# Designing a nanobody against a cyclic-phosphate processing Receiver domain

The target was a cyclic-phosphate processing Receiver domain-containing protein, possibly just one domain of it. The site was a mostly helical surface that mixed aromatic and aliphatic side chains with charged ones.

Target sequence: MKLYLDDVRDLPDDSFTLVRSYEEAVLFVKDNGIPPFISFDHDLGVDENENLLPTGYDFAKWLVDMDMDNIYKFPENFTFHVHSANPVGKANIEGYLNNYLKSR

Starting nanobody sequence: EVQLVESGGGLVQPGRSLTLSCAASGFIFSLYSVGWYRQAPGKQRELVAAIFTLVETYADSVKGRFTISRDNAKNSIYLQMNSLRPEDTALYYCARRRFGGGGRIETVWGQGTQVTVSS

The two are predicted to dock like this:
Amino acid sequence: MKLYLDDVRDLPDDSFTLVRSYEEAVLFVKDNGIPPFISFDHDLGVDENENLLPTGYDFAKWLVDMDMDNIYKFPENFTFHVHSANPVGKANIEGYLNNYLKSR
Amino acid sequence: EVQLVESGGGLVQPGRSLTLSCAASGFIFSLYSVGWYRQAPGKQRELVAAIFTLVETYADSVKGRFTISRDNAKNSIYLQMNSLRPEDTALYYCARRRFGGGGRIETVWGQGTQVTVSS
Repeated sequence: MKLYLDDVRDLPDDSFTLVRSYEEAVLFVKDNGIPPFISFDHDLGVDENENLLPTGYDFAKWLVDMDMDNIYKFPENFTFHVHSANPVGKANIEGYLNNYLKSR
Repeated sequence: EVQLVESGGGLVQPGRSLTLSCAASGFIFSLYSVGWYRQAPGKQRELVAAIFTLVETYADSVKGRFTISRDNAKNSIYLQMNSLRPEDTALYYCARRRFGGGGRIETVWGQGTQVTVSS
């Protein structure tokens, strides 16, 4: 089971489940647990007042919180990719998740 | 200085309700996962409920009975506890948690407020 988080792009192939927002991604995990593979975008849009909606980085932080509290655990074979064109967002997600997964 | 202060604990009968409050200072409240943890005698501290970026998460043992809420204007979080059971008896802590630099989990705990559910 592979999760693809992106507010705009279509799926790269049929093996992915698509979620369009932080809230949808959280609901997916609540229903299914943390999948063995996630592809993250960082930028997930803005609201009507031009305030940022929660990002792929916020989702990565939420996943780590769930693992730390043993609510949803990363599967042993968990891997991820960051498909974001935002270099800062990509670096933040990669650094955060790699550091956490290495430290546990 | 980061501080968390709990209040609202007490002795209540089974089936009754109680509201806990936590006042926070010294940090930007919305940047952290904040929530309620509890520790019963002889047990490890466990998550009860947490809120991060408007998403609420609950331990299975309290789902449907407890509700967490946050008031950013008052820099406070609350725990509404309904249908209380004797097994909910514990010291309840407000906490701010994050995975930080150096690969460490950084947690700030409050002093705790006692909840006792007994006949």

Residues are numbered sequentially along each chain, not by an antibody scheme. All structures and binding effects here were computed, and none was measured in an experiment. Each step made one or more replacements in the working design, meaning the best nanobody up to that point.

## Step 1: F52N+R97K+F99A+G103D

The F52N+R97K+F99A+G103D variant was expected to bind far more weakly than the starting nanobody and was dropped. Originally, binder Phe52 in CDR2 lay against target Lys61 and Trp62. In CDR3, Arg97 formed a salt bridge with target Asp69, Phe99 covered target Val64, Tyr96, Asn99 and Tyr100, and Gly103 grazed target Ser103. The variant could not be placed reliably. Losing two aromatic rings plausibly hurt, but no single replacement could be blamed.

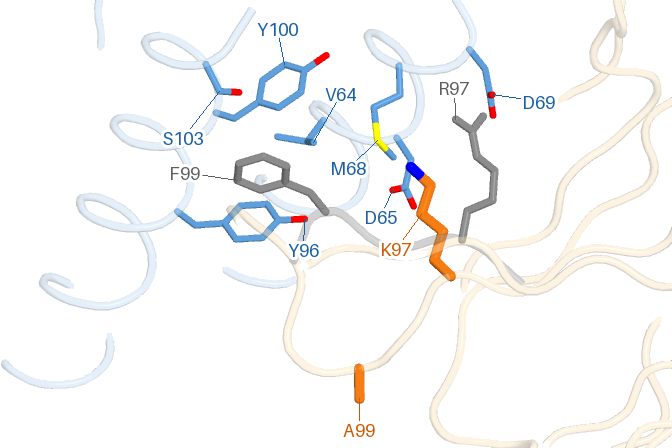
F99A and R97K overlaid on the earlier pose near target Val64, Asp69 and Tyr96, with old side chains gray, new ones orange and target residues blue. In every panel, a dashed line is a polar contact in that particular model; the text follows the consensus of the predictions, so the two can differ.

## Step 2: F52Y

F52Y made little difference to predicted binding and was not kept. The ring left target Lys61 and Trp62 for Asp65, Met66, Asp69 and Ile71, and the tyrosine hydrogen-bonded to Asp69. Binder Thr57 lost contact with target Met66, so gains and losses may have cancelled.

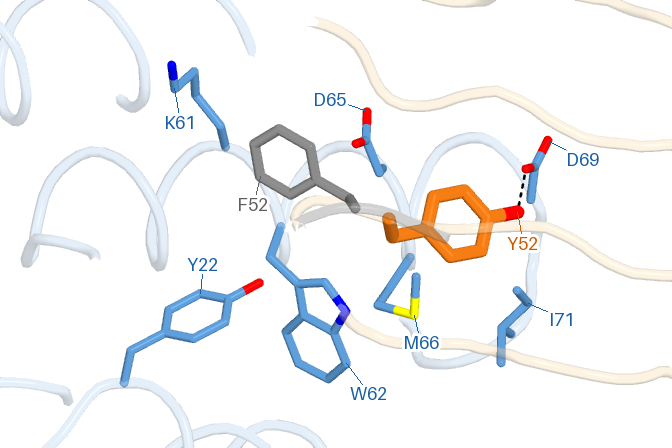
F52Y among target Lys61, Trp62, Met66 and Asp69.

## Step 3: G103R

Per the model, G103R probably lowered affinity sharply, and it was discarded. Binder Gly103 had only brushed target Ser103, yet arginine left no dependable binding pose. The loop may have needed glycine's flexibility or small size.

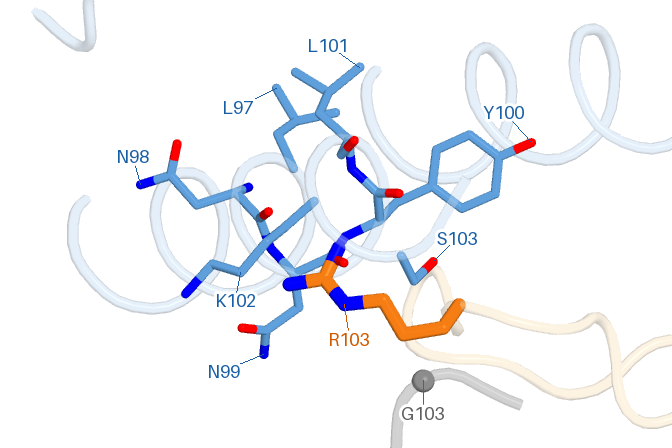
G103R overlaid on the earlier pose near target Asn99, Tyr100 and Ser103.

## Step 4: T53V

With T53V, the modelled interaction gained strength, and this became the working design. In CDR2, Thr53 had rested on target Tyr22 and Pro54. Valine contacted target Tyr22, Asp58, Lys61 and Trp62 and added a backbone hydrogen bond to Tyr22. Trading a hydroxyl for a methyl probably suited these aromatic surroundings, although binder Phe52 lost target Trp62 and binder Thr57 lost target Met66.

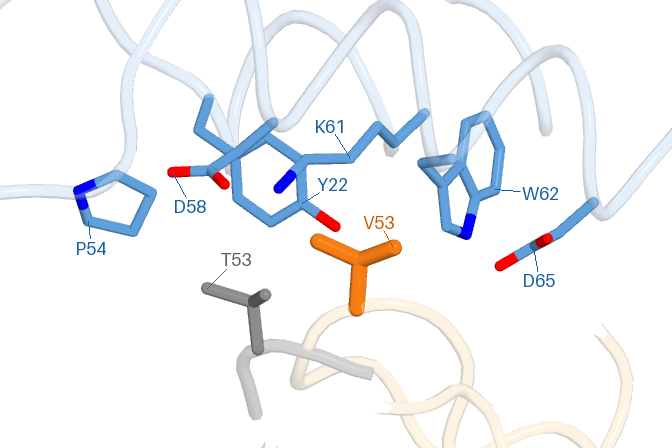
T53V beside target Tyr22, Asp58, Lys61 and Trp62.

## Step 5: V55M

Next came V55M, which was predicted to bind more weakly than the working design and was set aside. Binder Val55 had nestled against target Tyr22, Val26 and Trp62. Methionine exchanged Trp62 for Glu23, while binder Glu56 gained a backbone hydrogen bond to target Lys30. The compact, branched valine seemed to fit this hydrophobic patch better.

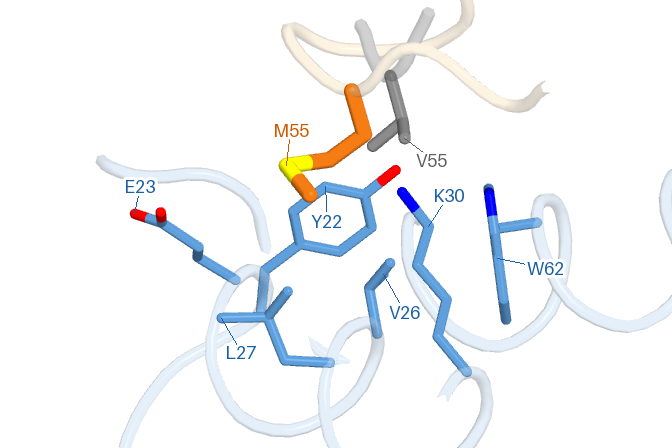
V55M near target Tyr22, Glu23, Val26 and Trp62.

## Step 6: F52E

The F52E variant was expected to show far weaker binding, so phenylalanine stayed. Binder Phe52 by now lay on target Asp65, Met66, Asp69 and Ile71. Glutamate gave no trustworthy pose, plausibly because it removed the ring and brought negative charge toward two aspartates.

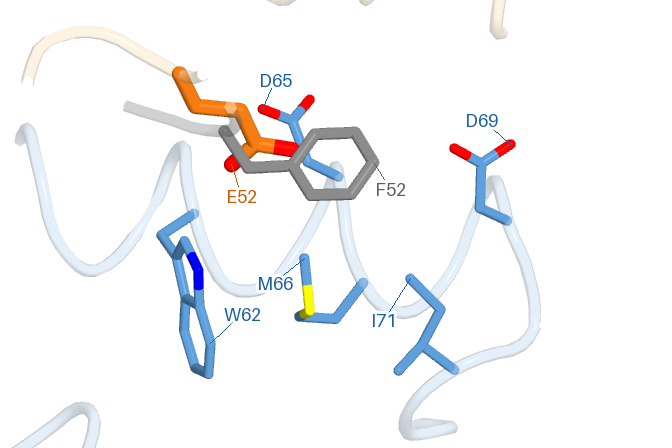
F52E overlaid on the earlier pose near target Asp65, Met66 and Asp69.

## Step 7: S33G+G103R

S33G+G103R made computed binding far weaker and was rejected. Glycine removed the hydroxyl from CDR1 Ser33, which had hydrogen-bonded to target Asp65, and no convincing complex emerged. G103R had already been very damaging alone, so the cost of S33G remained unknown.

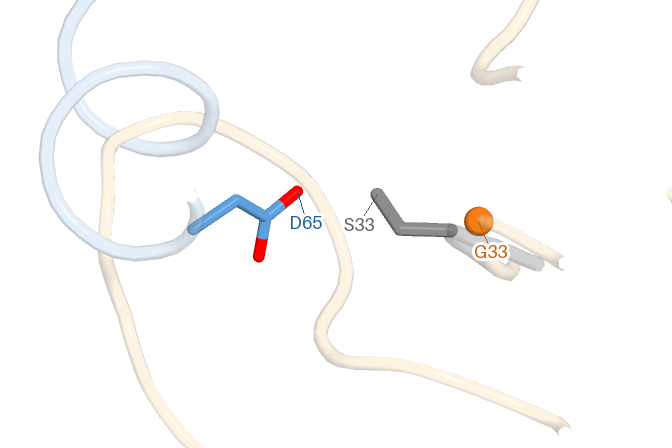
S33G overlaid on the earlier pose beside target Asp65.

## Step 8: L54F+V55W+R98W+F99Y

According to the model, L54F+V55W+R98W+F99Y probably cut affinity severely, and none of it was kept. Binder Leu54 and Arg98 had only skimmed target Pro54 and Met68, respectively. Binder Val55 had sat in the patch around target Val26, and binder Phe99 in the one around target Tyr96. Enlarging all four may have crowded the interface, but the pose was too uncertain to tell.

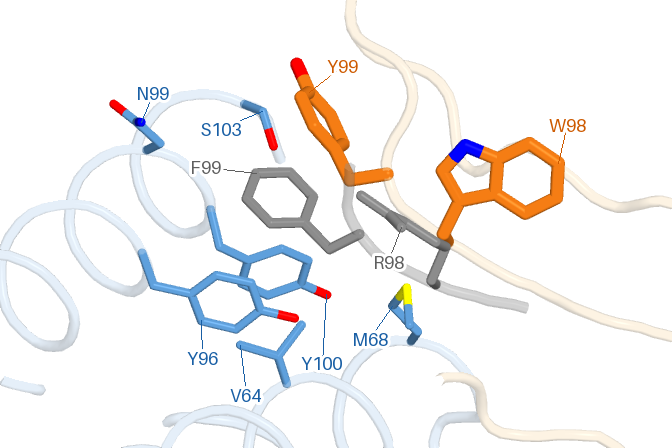
F99Y and R98W overlaid on the earlier pose near target Val64, Met68 and Tyr96.

## Step 9: E56T+G100V+G102D+R104G

The predicted interaction of E56T+G100V+G102D+R104G gained strength over the working design, and all four replacements were carried forward. Binder Thr56 made a backbone hydrogen bond to target Lys30, which glutamate had hardly reached. Binder Asp102 newly grazed target Asn99, while binder positions 100 and 104 had no lasting contact before or after.

Elsewhere, framework Leu47 gained contact with target Asp69. Binder Phe52 left target Asp65, Met66 and Ile71, picking up Lys61 and a backbone hydrogen bond to Tyr22. The benefit may have come from this resettling, and could not be assigned to one replacement.

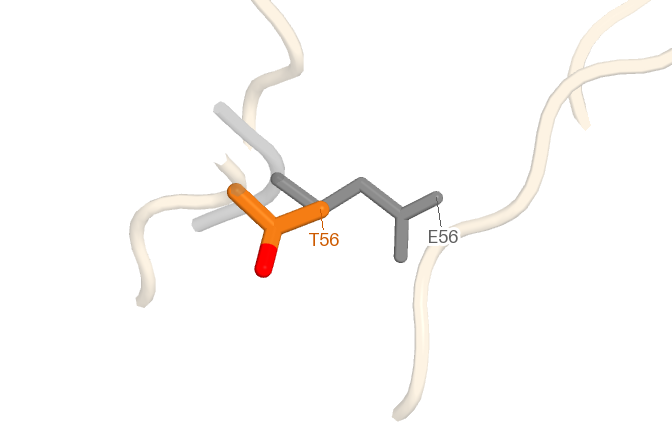
E56T, with no target residue close enough to be drawn.

## Step 10: R97G

R97G was evaluated, predicted to bind far more weakly and dropped. Glycine could not supply the salt bridge between binder Arg97 and target Asp69, and the variant had no reliable placement. That charge pair was probably an anchor, though glycine may also have loosened the base of CDR3.

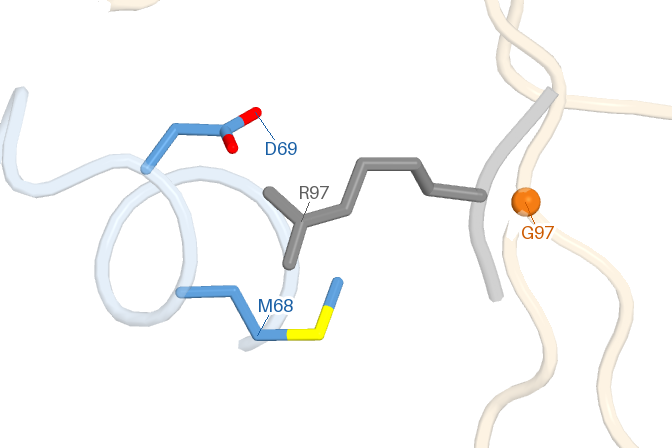
R97G overlaid on the earlier pose near target Met68 and Asp69.

## Step 11: F52L

The F52L variant was expected to show much weaker binding and was not adopted. Binder Phe52 had contacted target Asp58, Lys61 and Trp62, with a backbone hydrogen bond to Tyr22. Leucine reached only target Met66, and binder Val53 lost target Asp58. Since tyrosine had been tolerated earlier, the position appeared to need an aromatic ring rather than hydrophobicity alone.

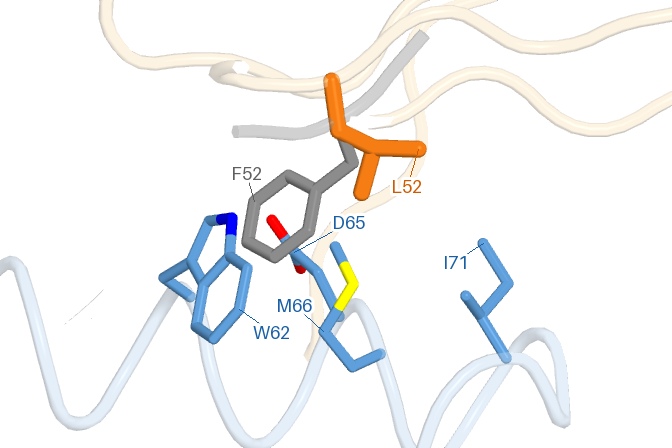
F52L near target Trp62, Asp65 and Met66, with the old binder overlaid on the new pose.

## Step 12: L54Y+I105V

L54Y+I105V made modelled binding weaker, and both were discarded. Binder Tyr54 kept leucine's contact with target Pro54 and added a hydrogen bond to target Glu23, while binder Val105 still touched target Met68. However, target Tyr22 lost both its backbone hydrogen bond with binder Phe52 and its packing with binder Val53, which may have outweighed the new bond.

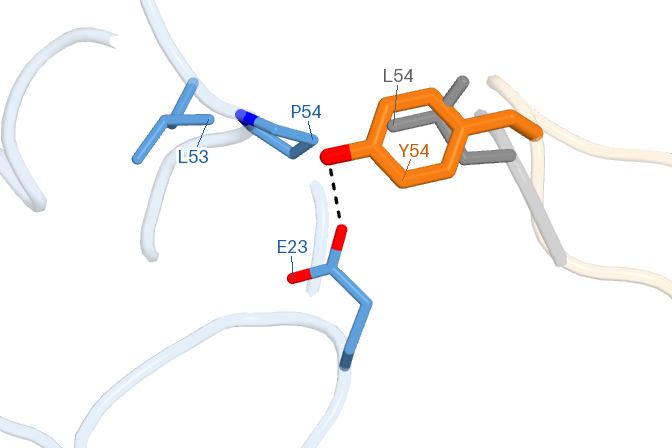
L54Y beside target Glu23, Leu53 and Pro54.

## Step 13: L54F

Per the model, L54F probably lowered affinity, so leucine stayed. The ring added target Glu23 to the existing Pro54 contact, but binder Phe52 again lost its bond to target Tyr22, and binder Val53 lost target Asp58. A ring here seemed to unsettle its CDR2 neighbors.

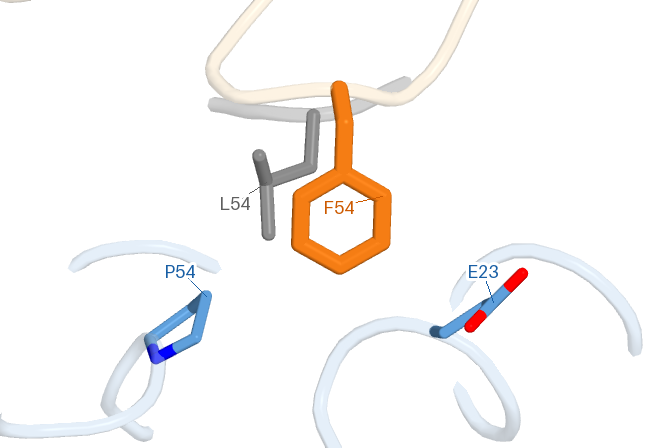
L54F beside target Glu23 and Pro54.

## Step 14: Y32D

With Y32D, the computed interaction kept about the strength of the working design, which stayed unchanged. Neither tyrosine nor aspartate at this CDR1 position held a lasting contact with the target, consistent with the neutral result.

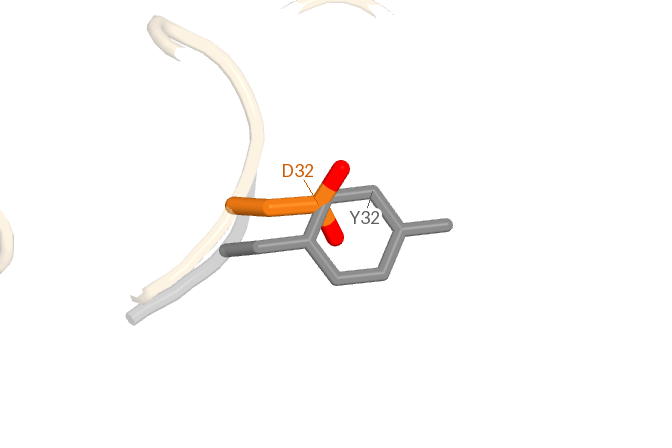
Y32D, with no target residue near enough to show.

## Step 15: F29S+Y32D

Next came F29S+Y32D, which was predicted to bind more strongly and became the working design. Neither CDR1 position consistently touched the target before or after. Binder Arg97 nevertheless added a salt bridge to target Asp65 and contact with Met68. Binder Phe99 traded target Asn99 and Tyr100 for Lys61, and binder Thr57 lost a hydrogen bond to target Trp62. Because Y32D alone was neutral, F29S or the pairing probably helped indirectly, perhaps by shifting the loops.

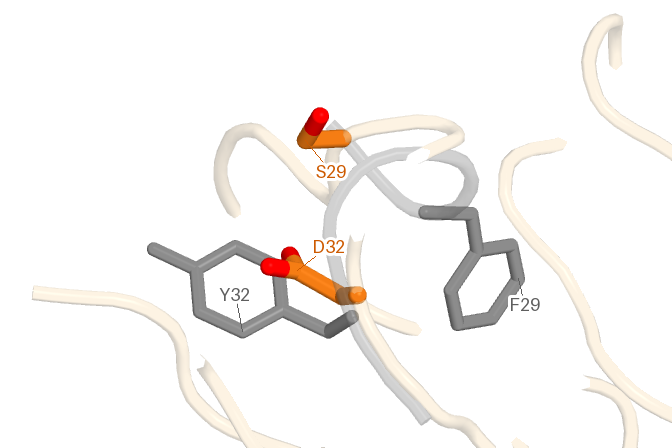
F29S and Y32D, with no target residue within drawing range.

## Step 16: S33H+L54M+T57Q+G104S

The S33H+L54M+T57Q+G104S variant was expected to bind far more weakly and was rejected. Binder Ser33 had hydrogen-bonded to target Asp65, and binder Gly104 to target Tyr96 through the backbone. Binder Leu54 and Thr57 had leaned on target Pro54 and Met66. Histidine may have been too large for serine's place, but without a credible pose the cause stayed open.

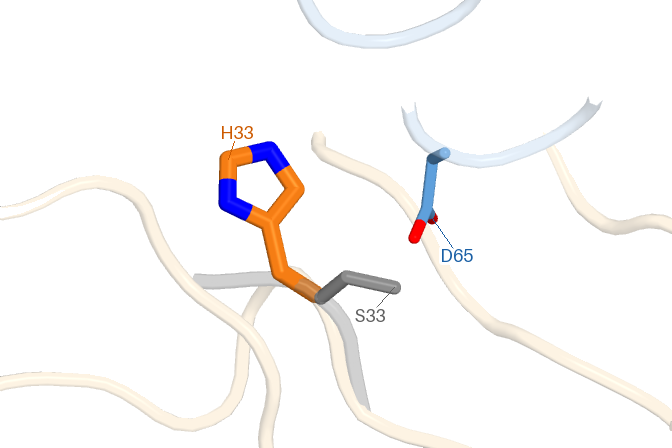
S33H overlaid on the earlier pose beside target Asp65.

## Step 17: V53L+G104W

V53L+G104W made predicted binding far weaker and was dropped. Binder Val53 had fitted against target Tyr22, Pro54 and Asp58, while binder Gly104 lay within hydrogen-bonding reach of target Tyr96. No well-defined complex emerged, and added bulk at either position could have been responsible.

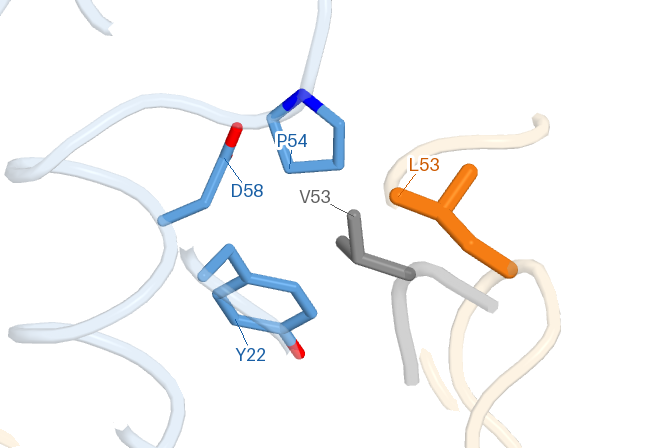
V53L overlaid on the earlier pose near target Tyr22, Pro54 and Asp58.

## Step 18: L31S

According to the model, L31S probably boosted affinity, and it joined the working design. In CDR1, Leu31 had only brushed target Asp58, and serine made no persistent contact. The contacts did not explain the gain.

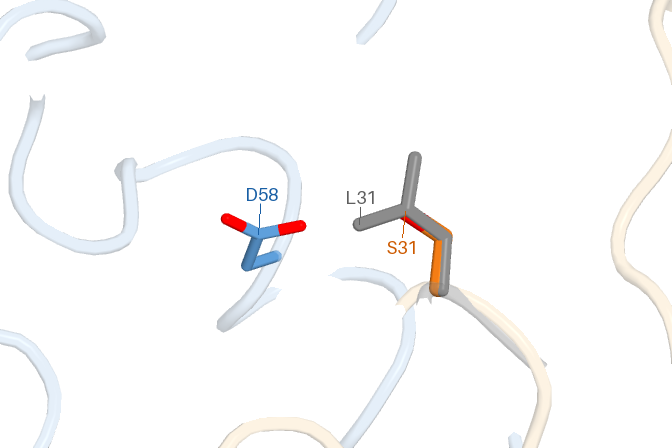
L31S near target Asp58.

## Step 19: D102F

The modelled interaction of D102F roughly kept its strength, so aspartate was retained. Both residues made a backbone hydrogen bond to target Asn99, which probably explained why such different side chains were interchangeable.

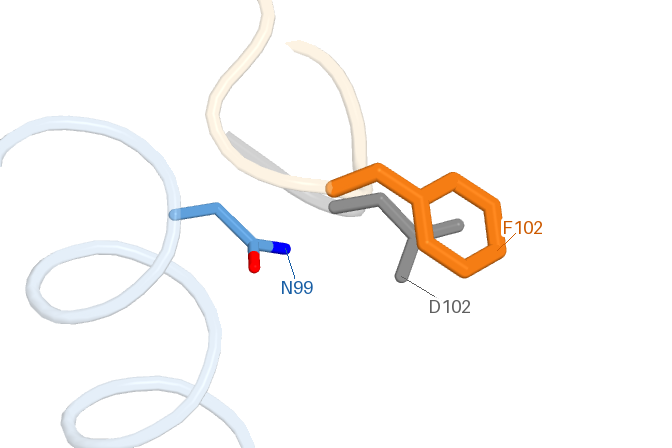
D102F beside target Asn99.

## The final design

The best design was the one from step 18, carrying F29S+L31S+Y32D+T53V+E56T+G100V+G102D+R104G. It was predicted to bind far more strongly than the starting nanobody, with a confidently modelled interface.

Final sequence: EVQLVESGGGLVQPGRSLTLSCAASGFISSSDSVGWYRQAPGKQRELVAAIFVLVTTYADSVKGRFTISRDNAKNSIYLQMNSLRPEDTALYYCARRRFVGDGGIETVWGQGTQVTVSS

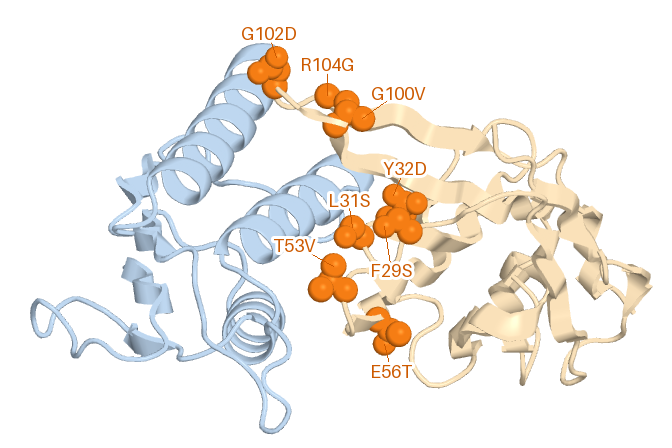
The final complex, with the target pale blue, the binder pale orange and side chains that differ from the start as orange spheres.

## What this target wants from a binder

The predictions favored a closely fitted, largely hydrophobic CDR2. That meant an aromatic ring at binder position 52 against target Lys61 and Trp62, compact valines at binder positions 53 and 55 around target Tyr22, and binder Leu54 on target Pro54. Backbone hydrogen bonds tied this loop to target Tyr22 and Lys30.

At the target's acidic pair, Asp65 and Asp69, they favored a positive charge and hydrogen-bond donors, supplied by binder Arg97, Ser33 and framework Tyr37. Binder Leu47, Phe99 and Ile105 added nonpolar contact with target Ile71, Tyr96 and Met68, respectively. Of these binder residues, only Arg97 was tested alone.

The predictions also favored small polar residues in the part of CDR1 that made little contact, and glycine at binder position 103. In the binder, they argued against losing the ring at 52 or the arginine at 97, and against a ring at 54, methionine at 55 or arginine at 103.